Swaps in a minibinder against a nuclear transport factor 2 family protein

The target was a nuclear transport factor 2 family protein from Actinomycetes, and the binder was a 94-residue minibinder. All structures and binding effects described here were inferred by computation, not observed in experiments.

Target sequence, possibly one domain of the protein: MTETRTPPPATRTPATPEQFVSVQHFLNRQMQLLDDGRAADWAATFTEDGVFAQDTRPEGRRGRAVLAERMQHHAGVLAARGLTRRHWIGMLSVERSEDGEDQGQVRARYYAIVVDTPADGEAALHLSTVCDDVLVPDGDGWLVAHRYIHHDNHRP

Starting binder: MSEKEKEEFEDFKQIIKKAFELLQESEENIPEAKKLLEELYDKYSSKPEPSPNYVVNLQDIKNYLNSEPYKEGNYEALKDFVYDEYEYLYPGFT

In silico complex, binder last:
């Protein structure tokens, strides 16, 4: 008797190639803003009530003003320590949102690794993460409505 | 970085980590977490030239210890503060 398997969930709808390229460009640019310490410009890439959340703080922080303030402060910590931080992203997948009513929303999933380099020292890998984003259209570009970051070294 | 500076930074980080872990575990740990922050500040604020590795964190702690939420013993404020300081010292995403 052959075991009957439950069929897999319906295949999610991949974003178009044009959307994929547009999202990849957006995310690359956003990480450069973060790495350059451009706090206000980075926060402006989120929606007005955008949420930045992490497995270590799942409720996250909401709103451009809070996001800019915290990013600016963190950049100051890195500067005081003489650290250059870079976010490297890859393994991007982009799918159309199942929620439907917000036309053009997509979900992006990607790996993000963080490399810190001290002045006069060797680059070191400090973080390995997976990010899940809800992105909404903004003209010809995107805004982050919600980001959730899973840190590979976090065990609740 | 000298061996002494490395040891001081590790000590600073471990105290913040302990305060973070205490507050994640229970609201009952507020007194112990507050004591850790106050002792950390007292220990490192007396130095004539605070280390670049924790100078910003030390200023954050000074400001927070003088704040109304701290004096009131507000659990959520203390958790949020310690979480932020932990994130600044240990690898955080931003």
């Amino acid at each position: 008797m052959t075991e009957t398997r439950t069929p897999p969930p319906a295949t999610r709808t991949p974003a178009t190639p044009e959307q994929f390229v547009s999202v990849q460009h957006f995310l690359n640019r956003q990480m450069q803003l973060l790495d350059d310490g451009r706090a206000a410009d980075w926060a402006a890439t989120f929606t007005e009530d955008g949420v930045f959340a992490q497995d270590t703080r799942p409720e996250g922080r909401r709103g451009r003003a809070v996001l800019a303030e915290r990013m600016q402060h963190h950049a100051g910590v890195l500067a005081a320590r003489g650290l250059t931080r870079r976010h490297w992203i890859g393994m991007l997948s982009v799918e159309r949102s199942e929620d439907g009513e917000d036309q053009g929303q997509v979900r992006a999933r990607y790996y993000a690794i963080v490399v810190d380099t001290p002045a006069d020292g060797e680059a070191a890998l400090h973080l390995s993460t997976v990010c899940d984003d809800v992105l909404v259209p903004d003209g010809d570009g995107w805004l982050v409505a919600h980001r959730y970051i899973h840190h590979d070294n976090h065990r609740p | 970085m000298s061996e002494k500076e490395k040891e001081e930074f590790e000590d600073f980080k471990q105290i913040i980590k302990k305060a973070f872990e205490l507050l994640q575990e229970s609201e009952e740990n507020i007194p112990e977490a507050k004591k850790l922050l106050e002792e950390l500040y007292d220990k490192y604020s007396s130095k004539p030239e605070p280390s670049p590795n924790y100078v910003v964190n030390l200023q954050d702690i000074k400001n927070y210890l003088n704040s109304e939420p701290y004096k009131e013993g507000n659990y959520e404020a203390l958790k949020d503060f310690v979480y932020d300081e932990y994130e600044y010292l240990y690898p955080g995403f931003t």

The starting binder met the target mainly through its fifth helix and the loop after it. On that helix, Asp80 formed a salt bridge with target Arg57, and Asp84 with target Arg61 and Arg70. Binder Tyr83 and Glu87 hydrogen-bonded to target Thr56 and Gln54, respectively. From the loop, Phe93 reached in among target residues including Met31, Phe52 and Ile149. Elsewhere, binder Phe9 rested against target Arg81, and binder Val56 against target Val77.

Each variant was compared with the parent sequence, meaning the best design up to that point.

1. Swapping binder Tyr88 to Asp was predicted to be beneficial. The tyrosine, on the fifth helix, had lain against target His73, His74 and Val77. Aspartate still touched the valine, hydrogen-bonded to the histidines and formed a salt bridge with target Arg70. An acid plausibly suited this basic patch, although new salt bridges from binder Asp84 and Glu87 may also have contributed. This variant became the parent sequence.

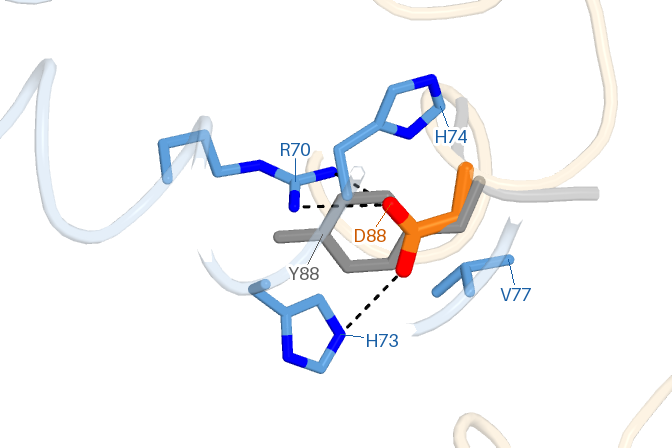
Binder Tyr88 to Asp, with the old side chain in gray, the new one in orange, and target Arg70, His73, His74 and Val77 in blue. Each close-up shows one of several predicted models, with close polar atoms joined by dashes; the text goes by what most predictions agree on, which may be fewer bonds.

2. Together, binder Phe9 to Ile and Phe93 to Ala were predicted to be strongly deleterious. Ile9, on the first helix, lost the contact with target Arg81. In the parent sequence, Phe93 had settled among target Trp42, Phe52, Arg70, Met71 and His74, whereas alanine touched target Ile149 and made a backbone hydrogen bond to His151. A methyl group probably could not fill the space left by the ring, but neither swap was tested alone. Both were dropped.

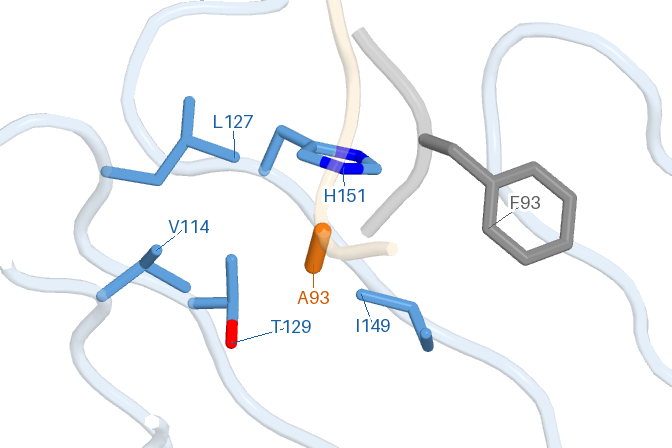
Binder Phe93 to Ala, with the old binder laid onto the new pose, near target Val114, Leu127, Thr129, Ile149 and His151.

3. Binder Pro91 to Leu, in the terminal loop, was predicted to be beneficial and was carried forward. Proline had rested against target His151. Leucine kept that contact, reached target Thr56 and made backbone hydrogen bonds to target Arg85 and His126. Replacing proline frees a backbone amide and loosens the chain, which, along with the longer nonpolar side chain, may have seated the loop better.

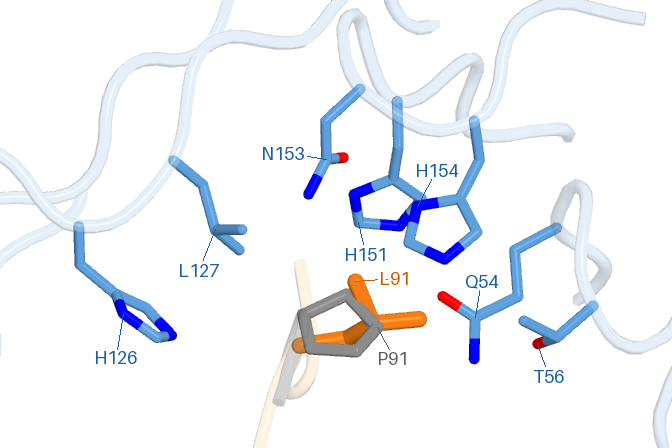
Binder Pro91 to Leu among target residues including Thr56, His126 and His151.

4. The prediction for binder Glu7 to Asp was neutral. Neither acid at this first-helix position made lasting contact with the target, so shortening it probably mattered little. The parent sequence stayed as it was.

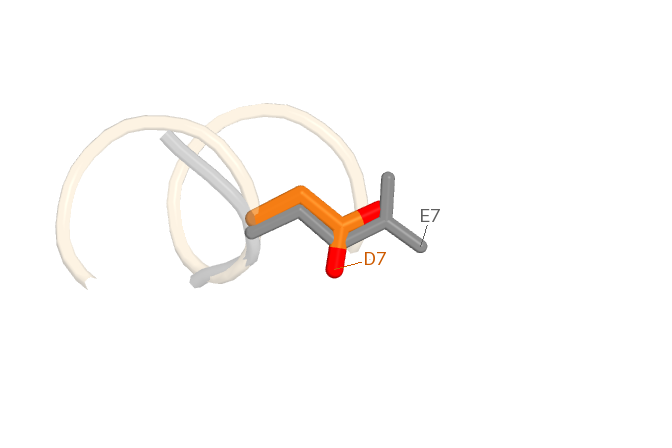
Binder Glu7 to Asp, with no target residue close enough to be drawn.

5. A variant combining binder Phe9 to Tyr and Asn53 to Tyr was predicted to be deleterious and was set aside. Tyr9 stayed against target Arg81 and added a hydrogen bond to it. Loop residue 53, which had only grazed that arginine, now lay against it and made a backbone hydrogen bond. Binder Leu91 lost its contact with target Thr56, but the contacts did not clearly explain the outcome.

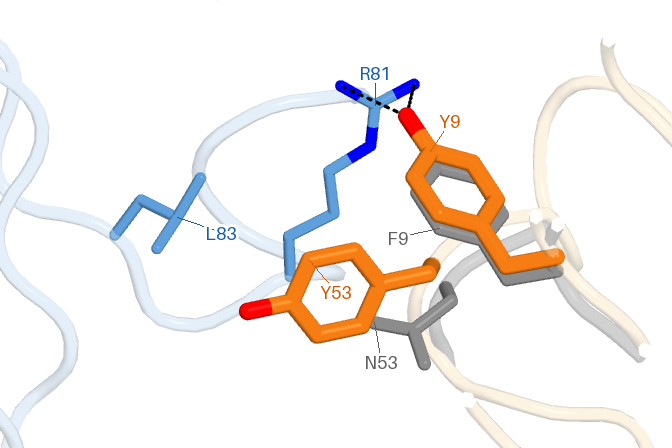
Binder Asn53 to Tyr and Phe9 to Tyr beside target Arg81 and Leu83.

6. Pairing binder Phe20 to Tyr with Glu87 to Leu was predicted to be beneficial. On the first helix, Phe20 had leaned on target Thr56, and tyrosine instead hydrogen-bonded to that residue's backbone. On the fifth helix, position 87 traded a hydrogen bond to target Thr56 and salt bridges with Arg57 and Arg61 for contact with target His74. Binder Tyr83 also gained a hydrogen bond to target Thr56. Leucine costs less to remove from water than glutamate, which may have offset the lost salt bridges, but the credit could not be divided. Both swaps entered the parent sequence.

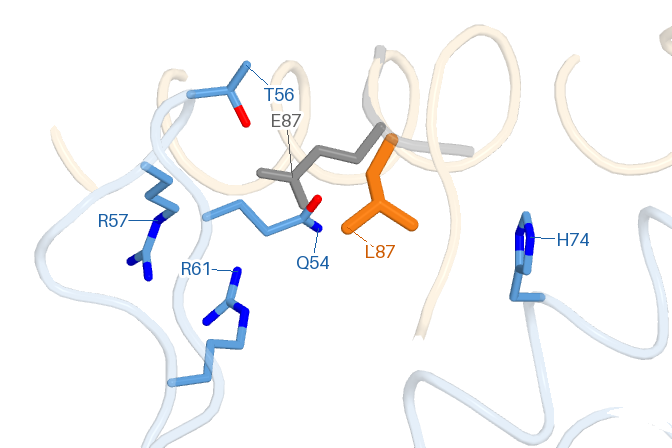
Binder Glu87 to Leu with target Gln54, Thr56, Arg57, Arg61 and His74.

7. Changing binder Leu91 to Asn was predicted to be strongly deleterious. Asparagine still touched target Thr56 and His151 and even hydrogen-bonded to them, but the backbone bonds to target Arg85 and His126 disappeared. Binder Tyr83 also lost its hold on target Thr56, and binder Leu87 on target His74. Leucine's nonpolar bulk seemed to help position both loop and helix, and it was retained.

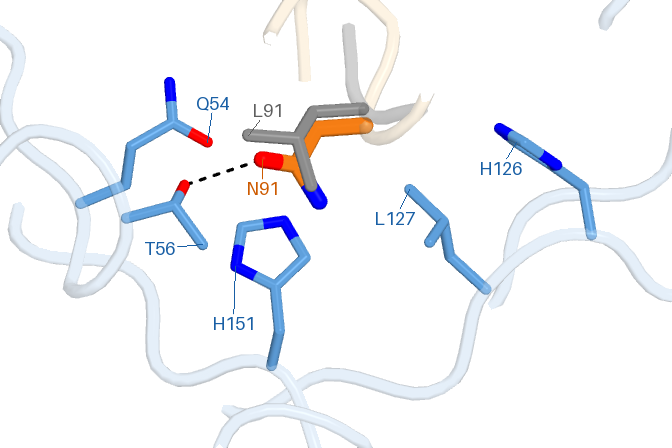
Binder Leu91 to Asn near target Gln54, Thr56, His126, Leu127 and His151.

8. For binder Phe9 to Arg with Val55 to Leu, the predicted effect was strongly deleterious. Phe9 had lain against target Arg81, while Val55, on the third helix, only brushed target Ala80. The variant could not be placed reliably on the target, so its contacts were unknown. Repulsion between the arginines was one possible cause, though the swaps were not separated. Neither was kept.

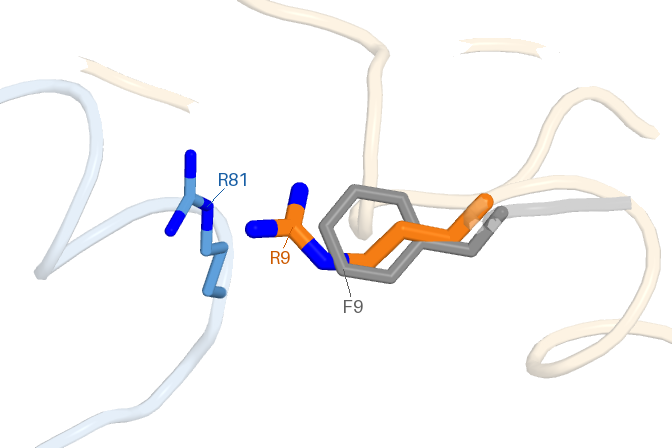
Binder Phe9 to Arg beside target Arg81.

9. Binder Tyr20 to His and Asn53 to Asp were jointly predicted to be deleterious. Histidine preserved the hydrogen bond to the backbone of target Thr56, and aspartate turned a faint contact with target Arg81 into a salt bridge. However, binder Tyr83 parted from target Thr56, and binder Leu87 from target His74. Those losses may have outweighed the new charge pairing. The parent sequence was unchanged.

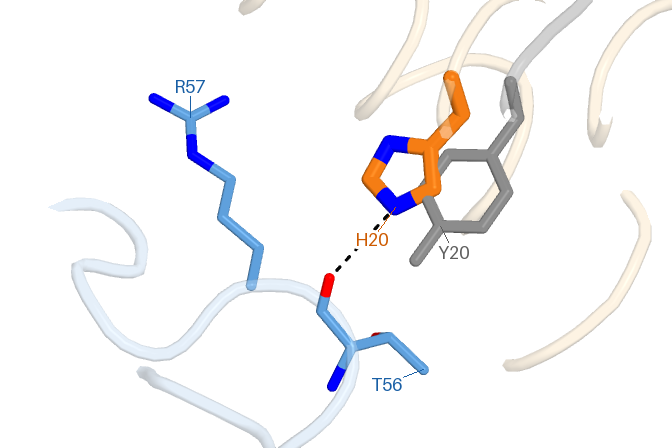
Binder Tyr20 to His next to target Thr56 and Arg57.

10. Swapping binder Pro52 to Asp was predicted to be neutral. Both residues sat in a loop at the fringe of target Ala80 and Arg81, and the added charge formed no salt bridge. Proline stayed.

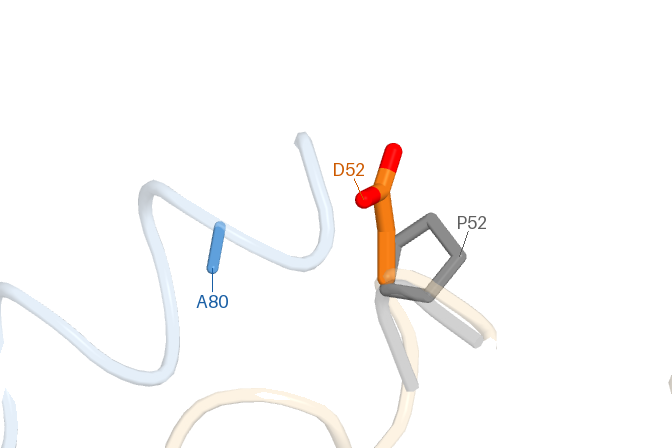
Binder Pro52 to Asp near target Ala80.

11. Binder Asp88 to Tyr, which restored the starting residue, was predicted to be neutral. The salt bridge to target Arg70 and hydrogen bond to His74 gave way to ring contacts with target His73, His74 and Val77. Aspartate's earlier advantage therefore seemed to depend on its surroundings, which had since changed at binder positions 20, 87 and 91. The parent sequence kept Asp88.

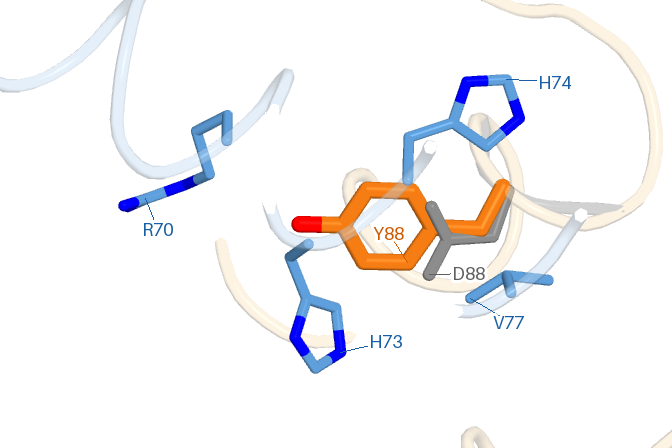
Binder Asp88 to Tyr with target Arg70, His73, His74 and Val77.

12. The charge reversal of binder Asp84 to Lys was predicted to be strongly deleterious and was discarded. From the fifth helix, aspartate had bridged target Arg61 and Arg70. With lysine, no dependable arrangement of the complex emerged. The likely reason was that a positive side chain between these arginines replaced attraction with repulsion.

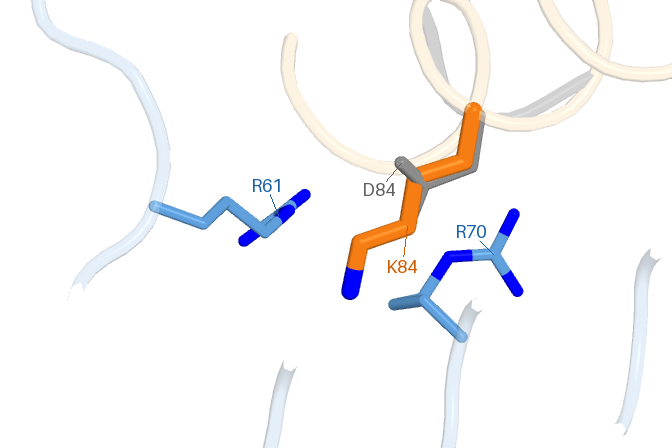
Binder Asp84 to Lys, with the variant laid onto the earlier design's pose, beside target Arg61 and Arg70.

13. Combining binder Asn57 to Tyr with Leu91 to Val was predicted to be strongly deleterious. On the third helix, Tyr57 made fuller contact with target Val77 than asparagine had. Val91 held on to target His126 and His151 but lost Thr56 and the backbone bond to Arg85. Binder Tyr83 and Leu87 lost the same contacts as with Asn91. This suggested that short, branched valine was a poor substitute for leucine, although Tyr57 could have shared the blame. Neither swap went forward.

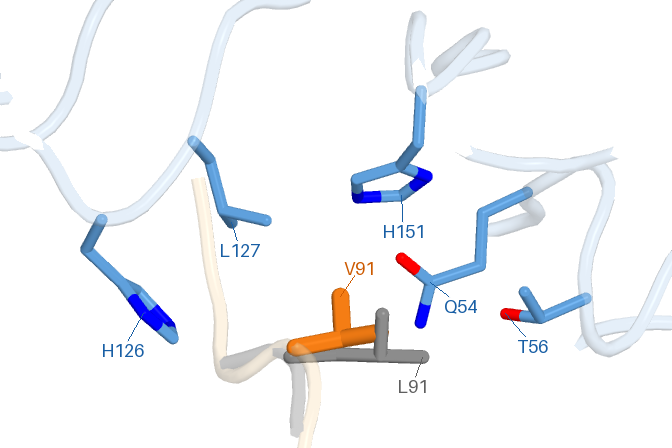
Binder Leu91 to Val among target Gln54, Thr56, His126, Leu127 and His151.

14. A neutral effect was predicted for binder Gly92 to Ser. This loop position kept its backbone hydrogen bond to target Gln54, and serine added hydrogen bonds to target Arg85 and His87. These may only have repaid the cost of taking the hydroxyl out of water. Glycine remained.

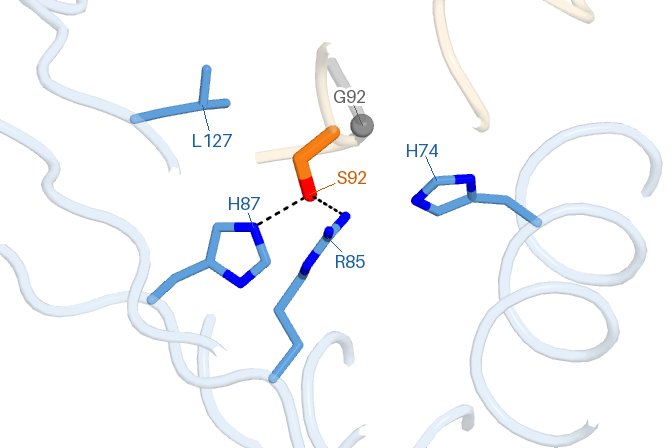
Binder Gly92 to Ser with target His74, Arg85, His87 and Leu127.

15. Binder Tyr90 to Phe, at the end of the fifth helix, was predicted to be neutral and was not adopted. Either ring merely skimmed target His126 and Leu127, so the hydroxyl appeared to contribute little.

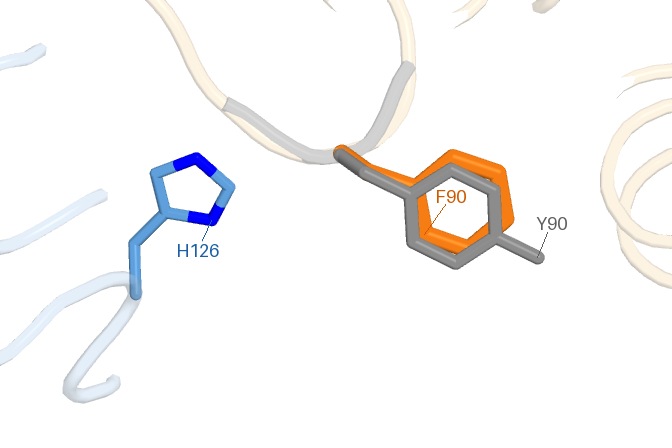
Binder Tyr90 to Phe beside target His126.

16. Shortening binder Leu87 to Val was predicted to be neutral. Leucine had pressed against target His74, whereas valine made only glancing contact with target Gln54 and His74. Close contact with the histidine thus seemed dispensable by itself. The parent sequence kept leucine.

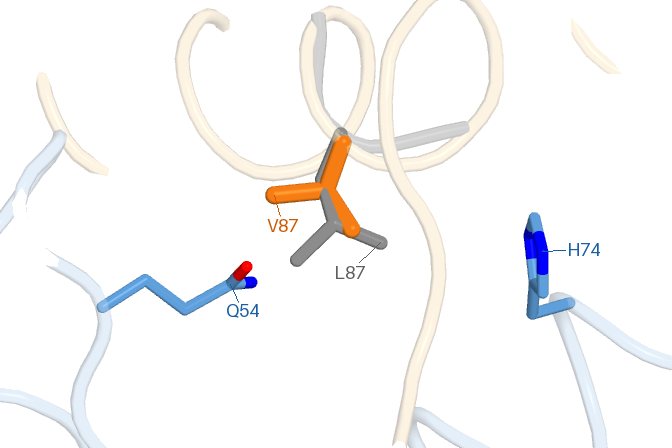
Binder Leu87 to Val near target Gln54 and His74.

The best design overall was variant 6, carrying binder Phe20 to Tyr, Glu87 to Leu, Tyr88 to Asp and Pro91 to Leu. Relative to the start, these swaps together were predicted to be strongly beneficial, and the interface was modelled with confidence.

Final binder: MSEKEKEEFEDFKQIIKKAYELLQESEENIPEAKKLLEELYDKYSSKPEPSPNYVVNLQDIKNYLNSEPYKEGNYEALKDFVYDEYLDLYLGFT

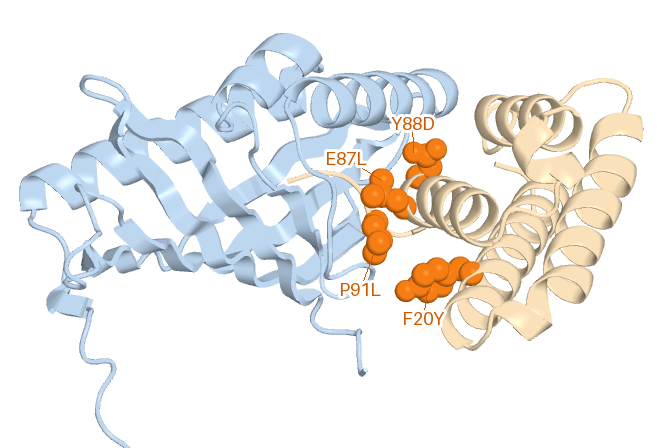
The whole final complex, with the target in pale blue, the binder in pale orange and the side chains that differ from the start as orange spheres.

The predictions favored a binder that presented acids to the target's arginines and nonpolar side chains from its terminal loop. The clearest evidence was for aspartate at binder position 84, facing target Arg61 and Arg70, and leucine at 91, against target Thr56 and His151. Phenylalanines at binder positions 9 and 93 and tyrosine at 20 were also favored, though only through paired swaps. Binder position 87 accepted leucine or valine, and 88 eventually accepted aspartate or tyrosine. Positions 7, 52, 90 and 92 of the binder tolerated the swaps tried.

The predictions argued against a positive charge at binder position 84 and against proline or asparagine at 91. Less certainly, they disfavored valine at 91 and a small side chain at 93. Extra hydrogen bonds or salt bridges did not by themselves improve predicted binding, and the favored designs kept the fifth helix and its loop seated together against the target.